# Antibody Fv variants against a Nitrosopumilales rhodanese domain-containing protein

The starting design is an antibody Fv modelled against helices and loops of a rhodanese domain-containing protein from Nitrosopumilales.

Starting design: VH: QVQLQESGPGLVKPSETLSLTCTVSGFPVSYDDWHWVRQAPGKGLEWLGVIELQGATDYNTPFTSRLTISVDTSKNQFSLKLSSVTAADTAVYYCAREDNNSNMHWGQGTLVTVSS VL: EIVLTQSPDFQSVTPKEKVTITCRASQSIYRDLHWYQQKPDQSPKLLIKHASESVSGIPSRFSGSGSGTDFTLTINSLEAEDAATYYCQQDFNIPWTFGQGTKLEIK

Target: MKNSDTSFGLNESQLYDLIQHDGNLVICDLRKKEDFAKGHIKKSILVQYTEENLLDIPKLSKVVLISKDEEQSKKMSITLHSHNIDAYYLIGGIKNWSKGLYYTNISYVGTGYL

Predicted complex (target, then binder):
Amino acid sequence: MKNSDTSFGLNESQLYDLIQHDGNLVICDLRKKEDFAKGHIKKSILVQYTEENLLDIPKLSKVVLISKDEEQSKKMSITLHSHNIDAYYLIGGIKNWSKGLYYTNISYVGTGYL
Amino acid sequence: QVQLQESGPGLVKPSETLSLTCTVSGFPVSYDDWHWVRQAPGKGLEWLGVIELQGATDYNTPFTSRLTISVDTSKNQFSLKLSSVTAADTAVYYCAREDNNSNMHWGQGTLVTVSS
Amino acid sequence: EIVLTQSPDFQSVTPKEKVTITCRASQSIYRDLHWYQQKPDQSPKLLIKHASESVSGIPSRFSGSGSGTDFTLTINSLEAEDAATYYCQQDFNIPWTFGQGTKLEIK
């Protein structure tokens, strides 16, 4: 539903379905390491917020961007599309995510680099 | 084709550390999520923990002080260490891969007996 | 921690009959409920994922239904090779949990 939403936004149900069924999905959490450790979406990776890091994602991957609210993710999704990356964002950001969260020890959180 | 094979000693003495390795072939261990699950004889399945793509680990509550799951990308392996074992830790231990399509791929399991 | 309670614990069934196994979650887990079959001395085998989704290589006589807290595995026209223990499992939250199991025997 990427074009009909005009801003490459996914609602919660759409993202849930992609997580379960799209083997080429890459979910990039743009938040701080501390926020990621305290709760992140299943199968997401922490990515330091720079265009360079996000442009290294394999070209055939579908990318979903996660931020606290949707502001940062929406902006970045538009930028990535200008570079021919199939990028989306979660409408409402992770603060509105109700489909369960995973937790980790902050000392084990990596860079999110692919 | 992805294959998982558990290996390690079948017998461990009480109070020592149970150490198992899962050797992964056909897929890089640096991707996907990797789980350990066990099953005591005649009992149900018990999830122990997972190591996620970036090395983040999550452990089942009873094991948080005794369990370490780690990955060795150079050998394409991930491992379990369970310290201070007792007879209650006697079980078949399974390693498993959780792929991006929510499918689970299990090893064959290895029996570890904790006995004096 | 999310507790999964299966019913029944044990069932003895005649071939070709319909079998129903239930799993009840202690809180809503949406559709994050999966069914496994385990035969003696074998690894668990995924039968149904996300409450009702088919898994490649699994006979069509296995189906699942439910969402929220109440889930059902159905085996239509039971076959002899279906004698096994069946587990439900949730991955909505860490820690993952399994039901206590339902042992299914053939009369």

Numbering is sequential along each chain. Binder residues carry VH or VL, and unprefixed residues are the target's. CDR-H2 lies against H40, I45, L46 and T104, while CDR-H3 reaches Q20, G23, K42 and K43. VL covers Y16, D17, Q20, H21, K42 and the loop from K99 to Y102.

All structures and outcomes here come from prediction, not from measurement. Each variant is compared with the parent sequence, the best design up to that point.

## 1. VL Y30R

VL Y30, in CDR-L1, rests against Y16 and K99. With arginine here, the predicted effect is strongly negative. No reliable pose emerges, so repulsion between arginine and K99 is only a plausible explanation.

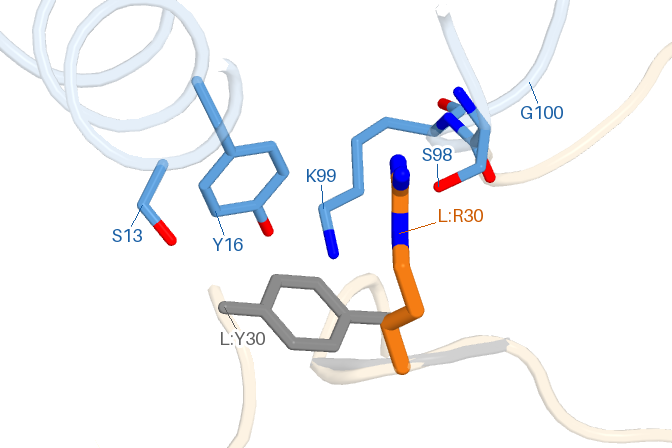
VL Y30R overlaid on the parent's pose, with the old side chain gray, the new one orange, and target S13, Y16, S98, K99 and G100 blue. Each close-up shows one of several predicted models, with close polar atoms joined by dashes; the text follows the consensus of the predictions, so the two can differ.

## 2. VL Y30E

The same tyrosine beside Y16 and K99 becomes glutamate. This variant comes out ahead in the prediction and becomes the parent sequence. Glutamate keeps both contacts and adds a salt bridge to K99, which may help in this background. Other contacts shift too: Q20 hydrogen-bonds to VL R31 and VL D32 instead of VL H50, and VH E98 loses its salt bridge to K42.

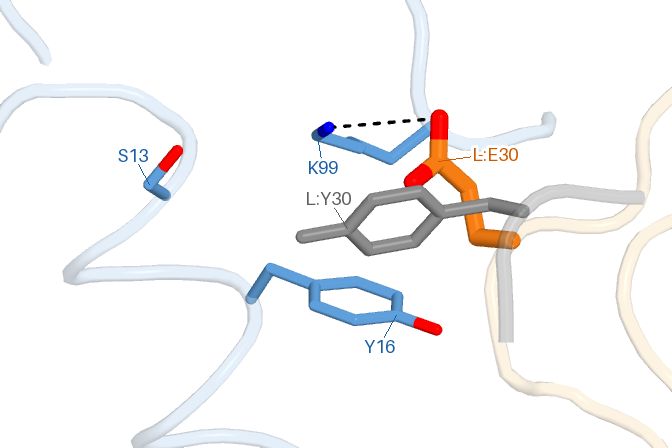
VL Y30E with target S13, Y16 and K99.

## 3. VH N100R and VL E53Q

VH N100 in CDR-H3 hydrogen-bonds to the G23 backbone, and VL E53 in CDR-L2 to H21. The predicted effect of replacing them is positive, and both mutations carry forward. VH R100 lies against K43 despite their like charges, while VL Q53 keeps the H21 bond and adds one to the Q20 backbone. Either mutation could account for the gain.

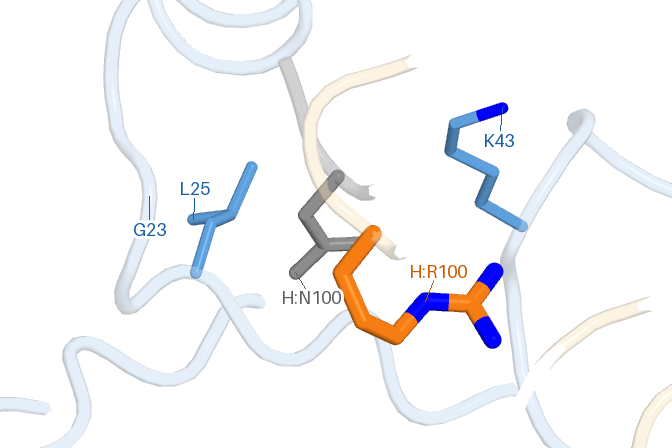
VH N100R with target G23, L25 and K43.

## 4. VH L53F and VL E30M

VH L53 in CDR-H2 sits against I45, while VL E30 touches Y16 and pairs with K99. The variant falls far behind in the prediction. Both replacements keep their packing, and the VH F53 backbone bonds to Y113, but the K99 salt bridge disappears, as does one between VL D32 and K42. These losses may explain the drop, though neither mutation is isolated.

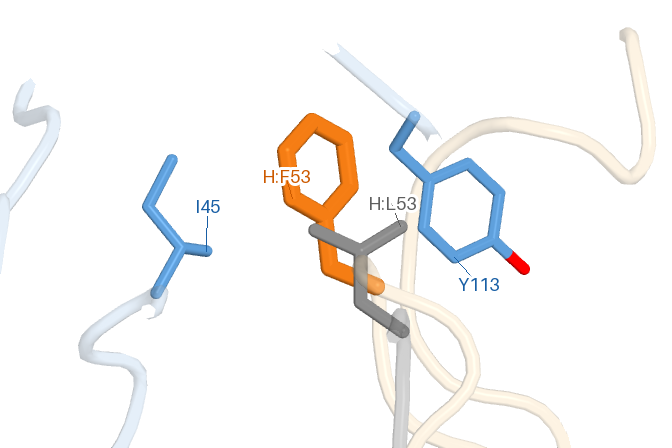
VH L53F with target I45 and Y113.

## 5. VH R100I and VH N101R

In CDR-H3, VH R100 leans on K43, and VH N101 only grazes D22 and G23. Together, the mutations have a strongly negative predicted effect. VH R101 settles against G23, but VH I100 scarcely reaches G23 or K43. Lost packing on K43 is a possible cause, although the relocated positive charge could also matter.

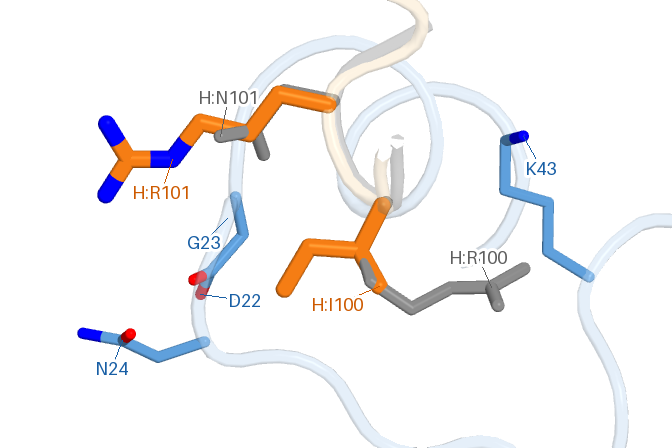
VH R100I and VH N101R with target D22, G23, N24 and K43.

## 6. VL E30Y

VL E30, which contacts Y16 and forms a salt bridge with K99, returns to tyrosine. The prediction is essentially unchanged, and the parent keeps glutamate. Tyrosine packs against both residues without the charge pair, suggesting that this salt bridge is dispensable in the current background.

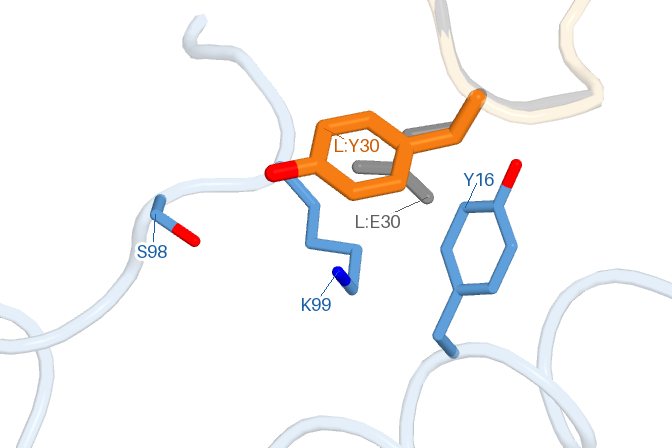
VL E30Y with target Y16, S98 and K99.

## 7. VH G55Y

Tyrosine replaces VH G55, a CDR-H2 residue that brushes V109, G110 and Y113. The variant comes out level in the prediction and is not kept. The ring only skims Y108 and T111, probably burying too little surface to matter.

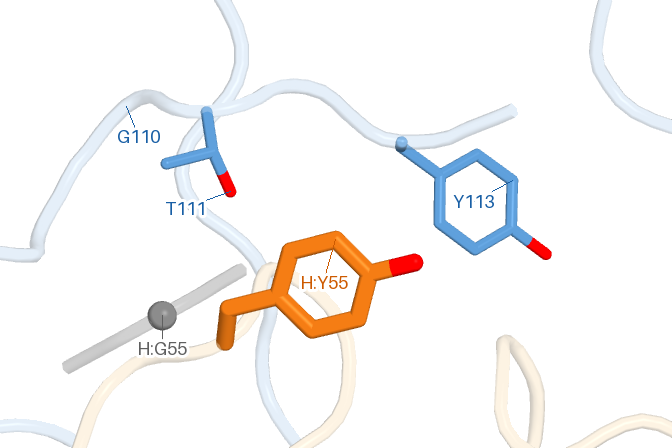
VH G55Y with target G110, T111 and Y113.

## 8. VH D58N

VH D58 in CDR-H2 lies against T104, and asparagine offers a similar shape without the charge. The predicted effect is neutral, so aspartate stays. A hydrogen bond to the Y103 backbone replaces the T104 packing, apparently an even trade.

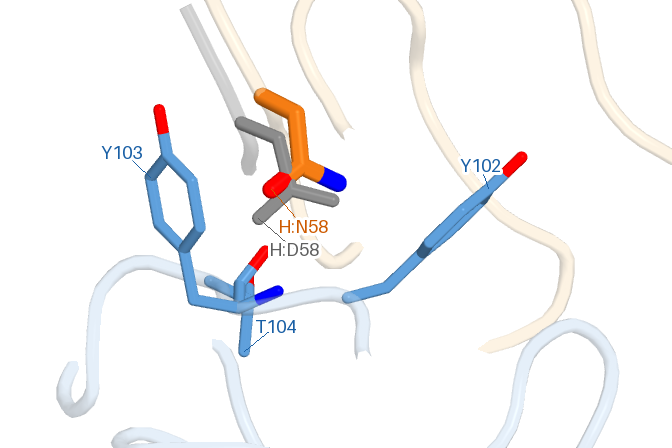
VH D58N with target Y102, Y103 and T104.

## 9. VH Y31L

VH Y31 in CDR-H1 has no consistent target contact in the parent. Leucine leaves the prediction about where it was and is not adopted. It finds no steady partner either, which probably explains the indifference despite some contact shifts elsewhere.

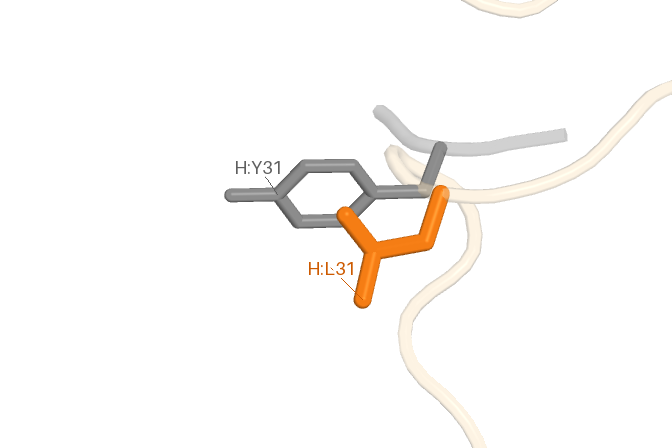
VH Y31L, with no target residue near enough to draw.

## 10. VH E98I and VL D32Y

VH E98 in CDR-H3 forms a salt bridge with K43. VL D32 in CDR-L1 pairs with K42 and hydrogen-bonds to Y16 and Q20. Replacing both puts the variant far behind in the prediction, with no dependable pose. Removing acidic partners from two adjacent lysines is a likely cost, and tyrosine may also crowd the site.

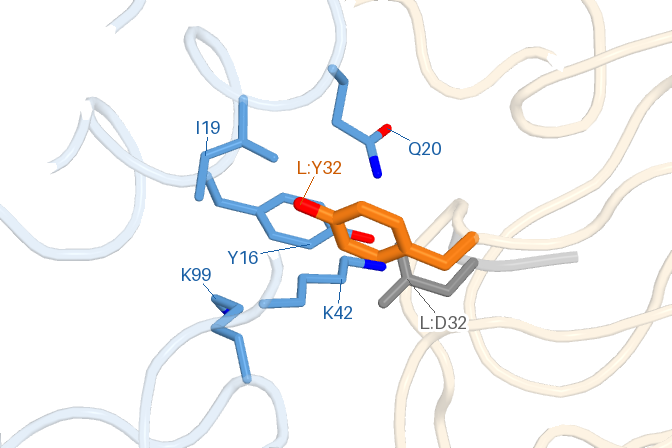
VL D32Y overlaid on the parent's pose, with target Y16, I19, Q20, K42 and K99.

## 11. VH Q54R and VH T57E

In CDR-H2, VH Q54 contacts I45, L46 and L114 and bonds to the L46 backbone, while the VH T57 backbone bonds to T104. The variant roughly ties in the prediction, leaving the parent in place. VH R54 gives up L46, whereas VH E57 keeps the backbone bond and gains Y108 and T111. The VH E52 bond to H40 is among other losses, and the changes may simply cancel.

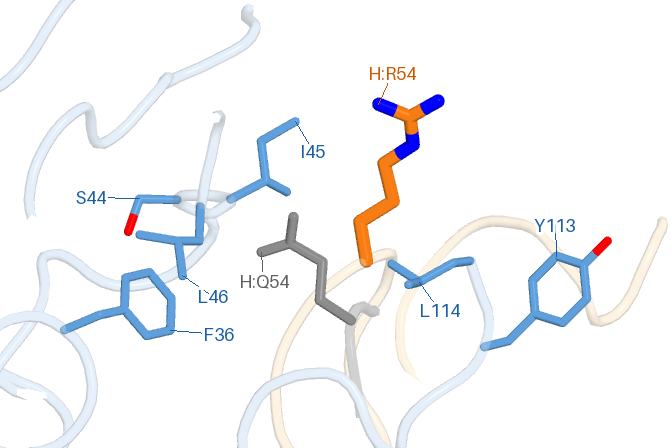
VH Q54R with target F36, S44, I45, L46, Y113 and L114.

## 12. VH S102E

VH S102 in CDR-H3 hydrogen-bonds to K43. The predicted effect of glutamate is negative. It loses that bond and makes only glancing contact with I19, K42 and K43, although VH D33 gains a salt bridge to K43. A short polar group seems to fit here better than a longer, oppositely charged one.

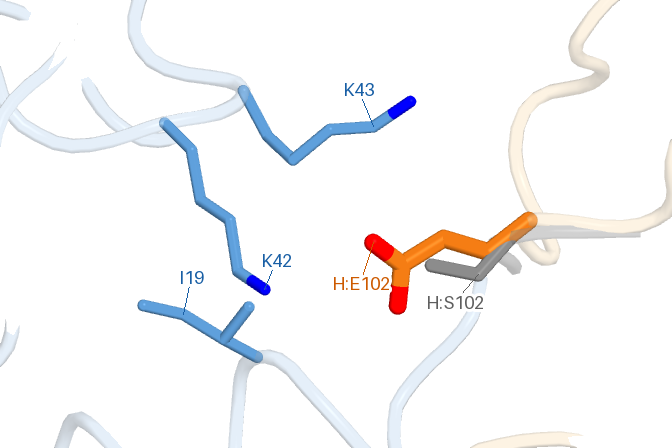
VH S102E with target I19, K42 and K43.

## 13. VH R100W

VH R100, lying against K43, becomes tryptophan. This single mutation comes out far behind in the prediction. The ring hardly engages G23, L25 or K43. As with isoleucine, a hydrophobic replacement seems unable to reproduce the packing of arginine's long, flexible side chain.

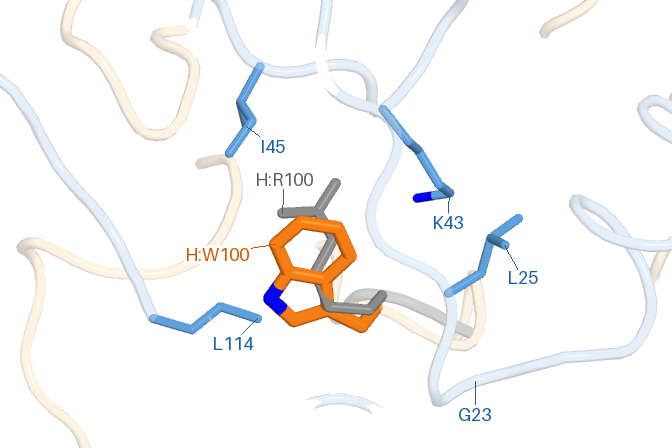
VH R100W with target G23, L25, K43, I45 and L114.

## 14. VH D58E

VH D58, resting on T104, is lengthened by one methylene group. There is no appreciable predicted effect, and the parent stands. Glutamate preserves both the charge and the T104 contact, so the extra reach appears to add nothing.

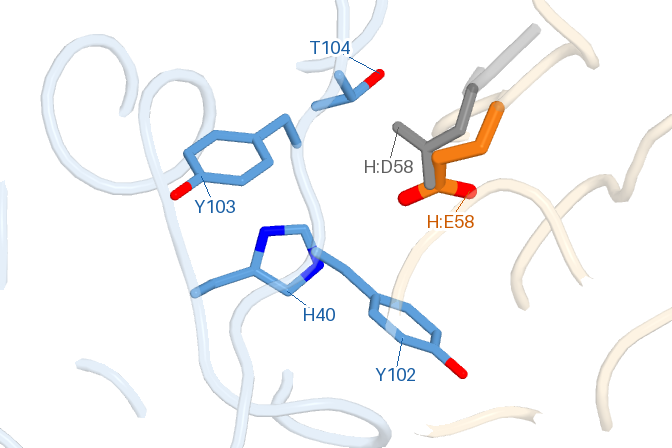
VH D58E with target H40, Y102, Y103 and T104.

## 15. VL D32Y and VL I94W

VL D32 links Y16, Q20 and K42, while VL I94 in CDR-L3 sits against Y102. With aromatics at both positions, the predicted effect is strongly negative. The pose is too uncertain to show new contacts. VL D32Y, shared with variant 10, is the natural suspect, but neither variant tests it alone.

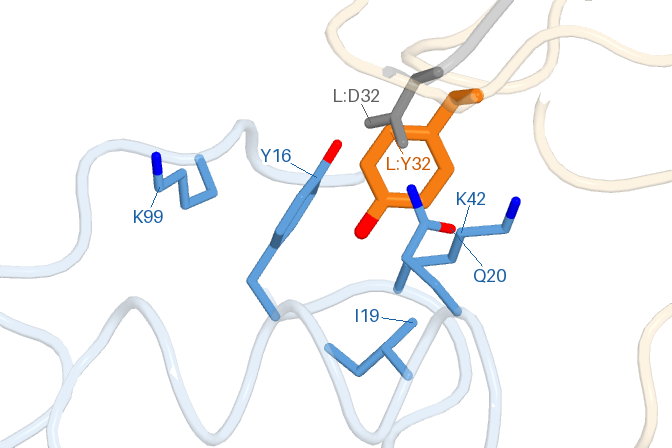
VL D32Y with target Y16, I19, Q20, K42 and K99.

## 16. VH D58G

Glycine removes the VH D58 side chain that rests on T104. The variant comes out far ahead in the prediction and becomes the parent sequence. VH G58 has little contact with Y103 or T104, but neighbouring VH T57 gains hydrogen bonds to N105, including one between backbones. Since asparagine and glutamate change little, extra room or flexibility is a likelier explanation than charge.

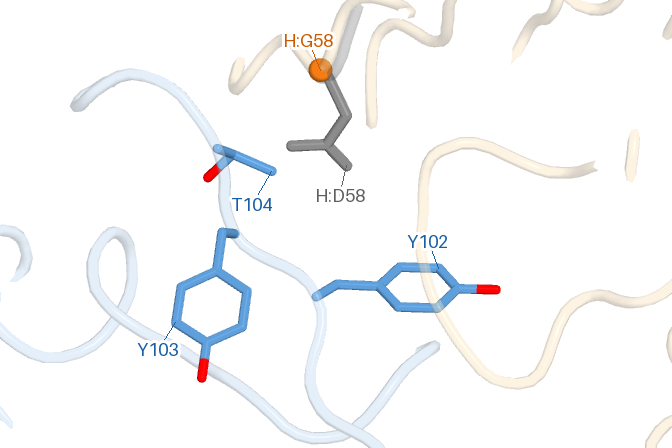
VH D58G with target Y102, Y103 and T104.

## 17. VH E52L and VL I94W

VH E52 in CDR-H2 hydrogen-bonds to H40, and VL I94 contacts Y102. The pair of mutations comes out behind in the prediction. VL W94 spreads across Y102, Y103 and T104, but VH L52 loses the H40 bond and VH R100 loses its packing against K43. Those losses may outweigh the broader aromatic contact, though the two mutations cannot be separated.

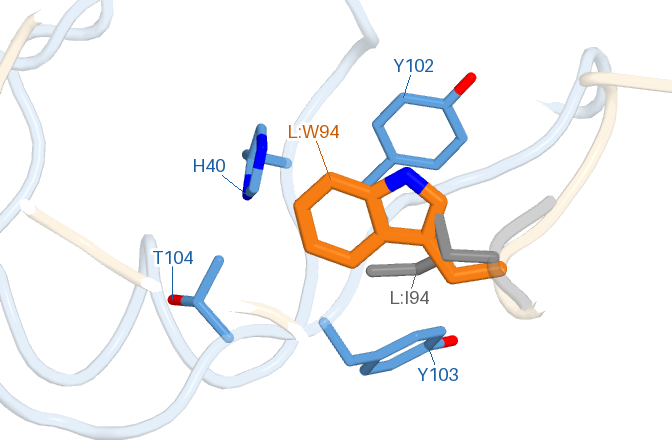
VL I94W with target H40, Y102, Y103 and T104.

## The final design and what the predictions favor

Variant 16 is the best overall, carrying VH D58G, VH N100R, VL Y30E and VL E53Q. It comes out far ahead of the start in the prediction, with a confidently modelled interface.

Final design: VH: QVQLQESGPGLVKPSETLSLTCTVSGFPVSYDDWHWVRQAPGKGLEWLGVIELQGATGYNTPFTSRLTISVDTSKNQFSLKLSSVTAADTAVYYCAREDRNSNMHWGQGTLVTVSS VL: EIVLTQSPDFQSVTPKEKVTITCRASQSIERDLHWYQQKPDQSPKLLIKHASQSVSGIPSRFSGSGSGTDFTLTINSLEAEDAATYYCQQDFNIPWTFGQGTKLEIK

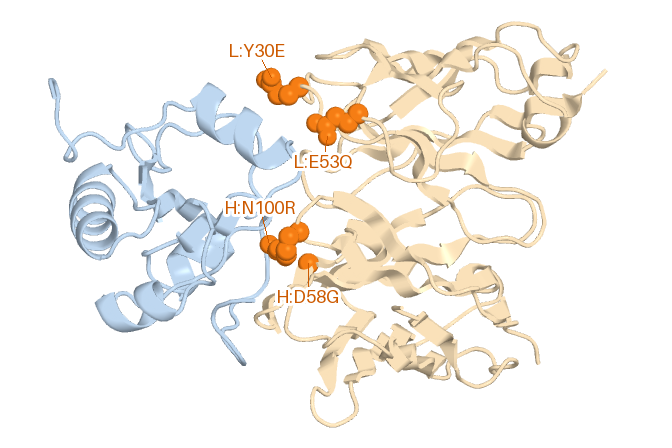
The final complex, with the target pale blue, the binder pale orange and side chains that differ from the start as orange spheres.

Around K42 and K43, the predictions favor well-placed acidic and polar partners: VL D32 and VL D91 for K42, and VH E98 and the small VH S102 for K43. VH R100 also lies along K43, so fit appears to matter alongside charge. Beside Y16 and K99, VL position 30 accepts glutamate or tyrosine, while VL Q53 bonds to the Q20 backbone.

In CDR-H2, they favor glycine at VH position 58, which appears to let VH T57 pair with N105. The best model also keeps VH E52 bonded to H40, VH L53 and VH Q54 against I45, and the hydrophobic VL F92, VL I94 and VL W96 along the K99 to Y102 loop.

The predictions disfavor arginine at VL position 30, tryptophan at VH position 100 and glutamate at VH position 102. Exchanging interface acids for hydrophobic or aromatic residues, especially at VL D32, also looks unfavorable, though that evidence comes only from paired mutations.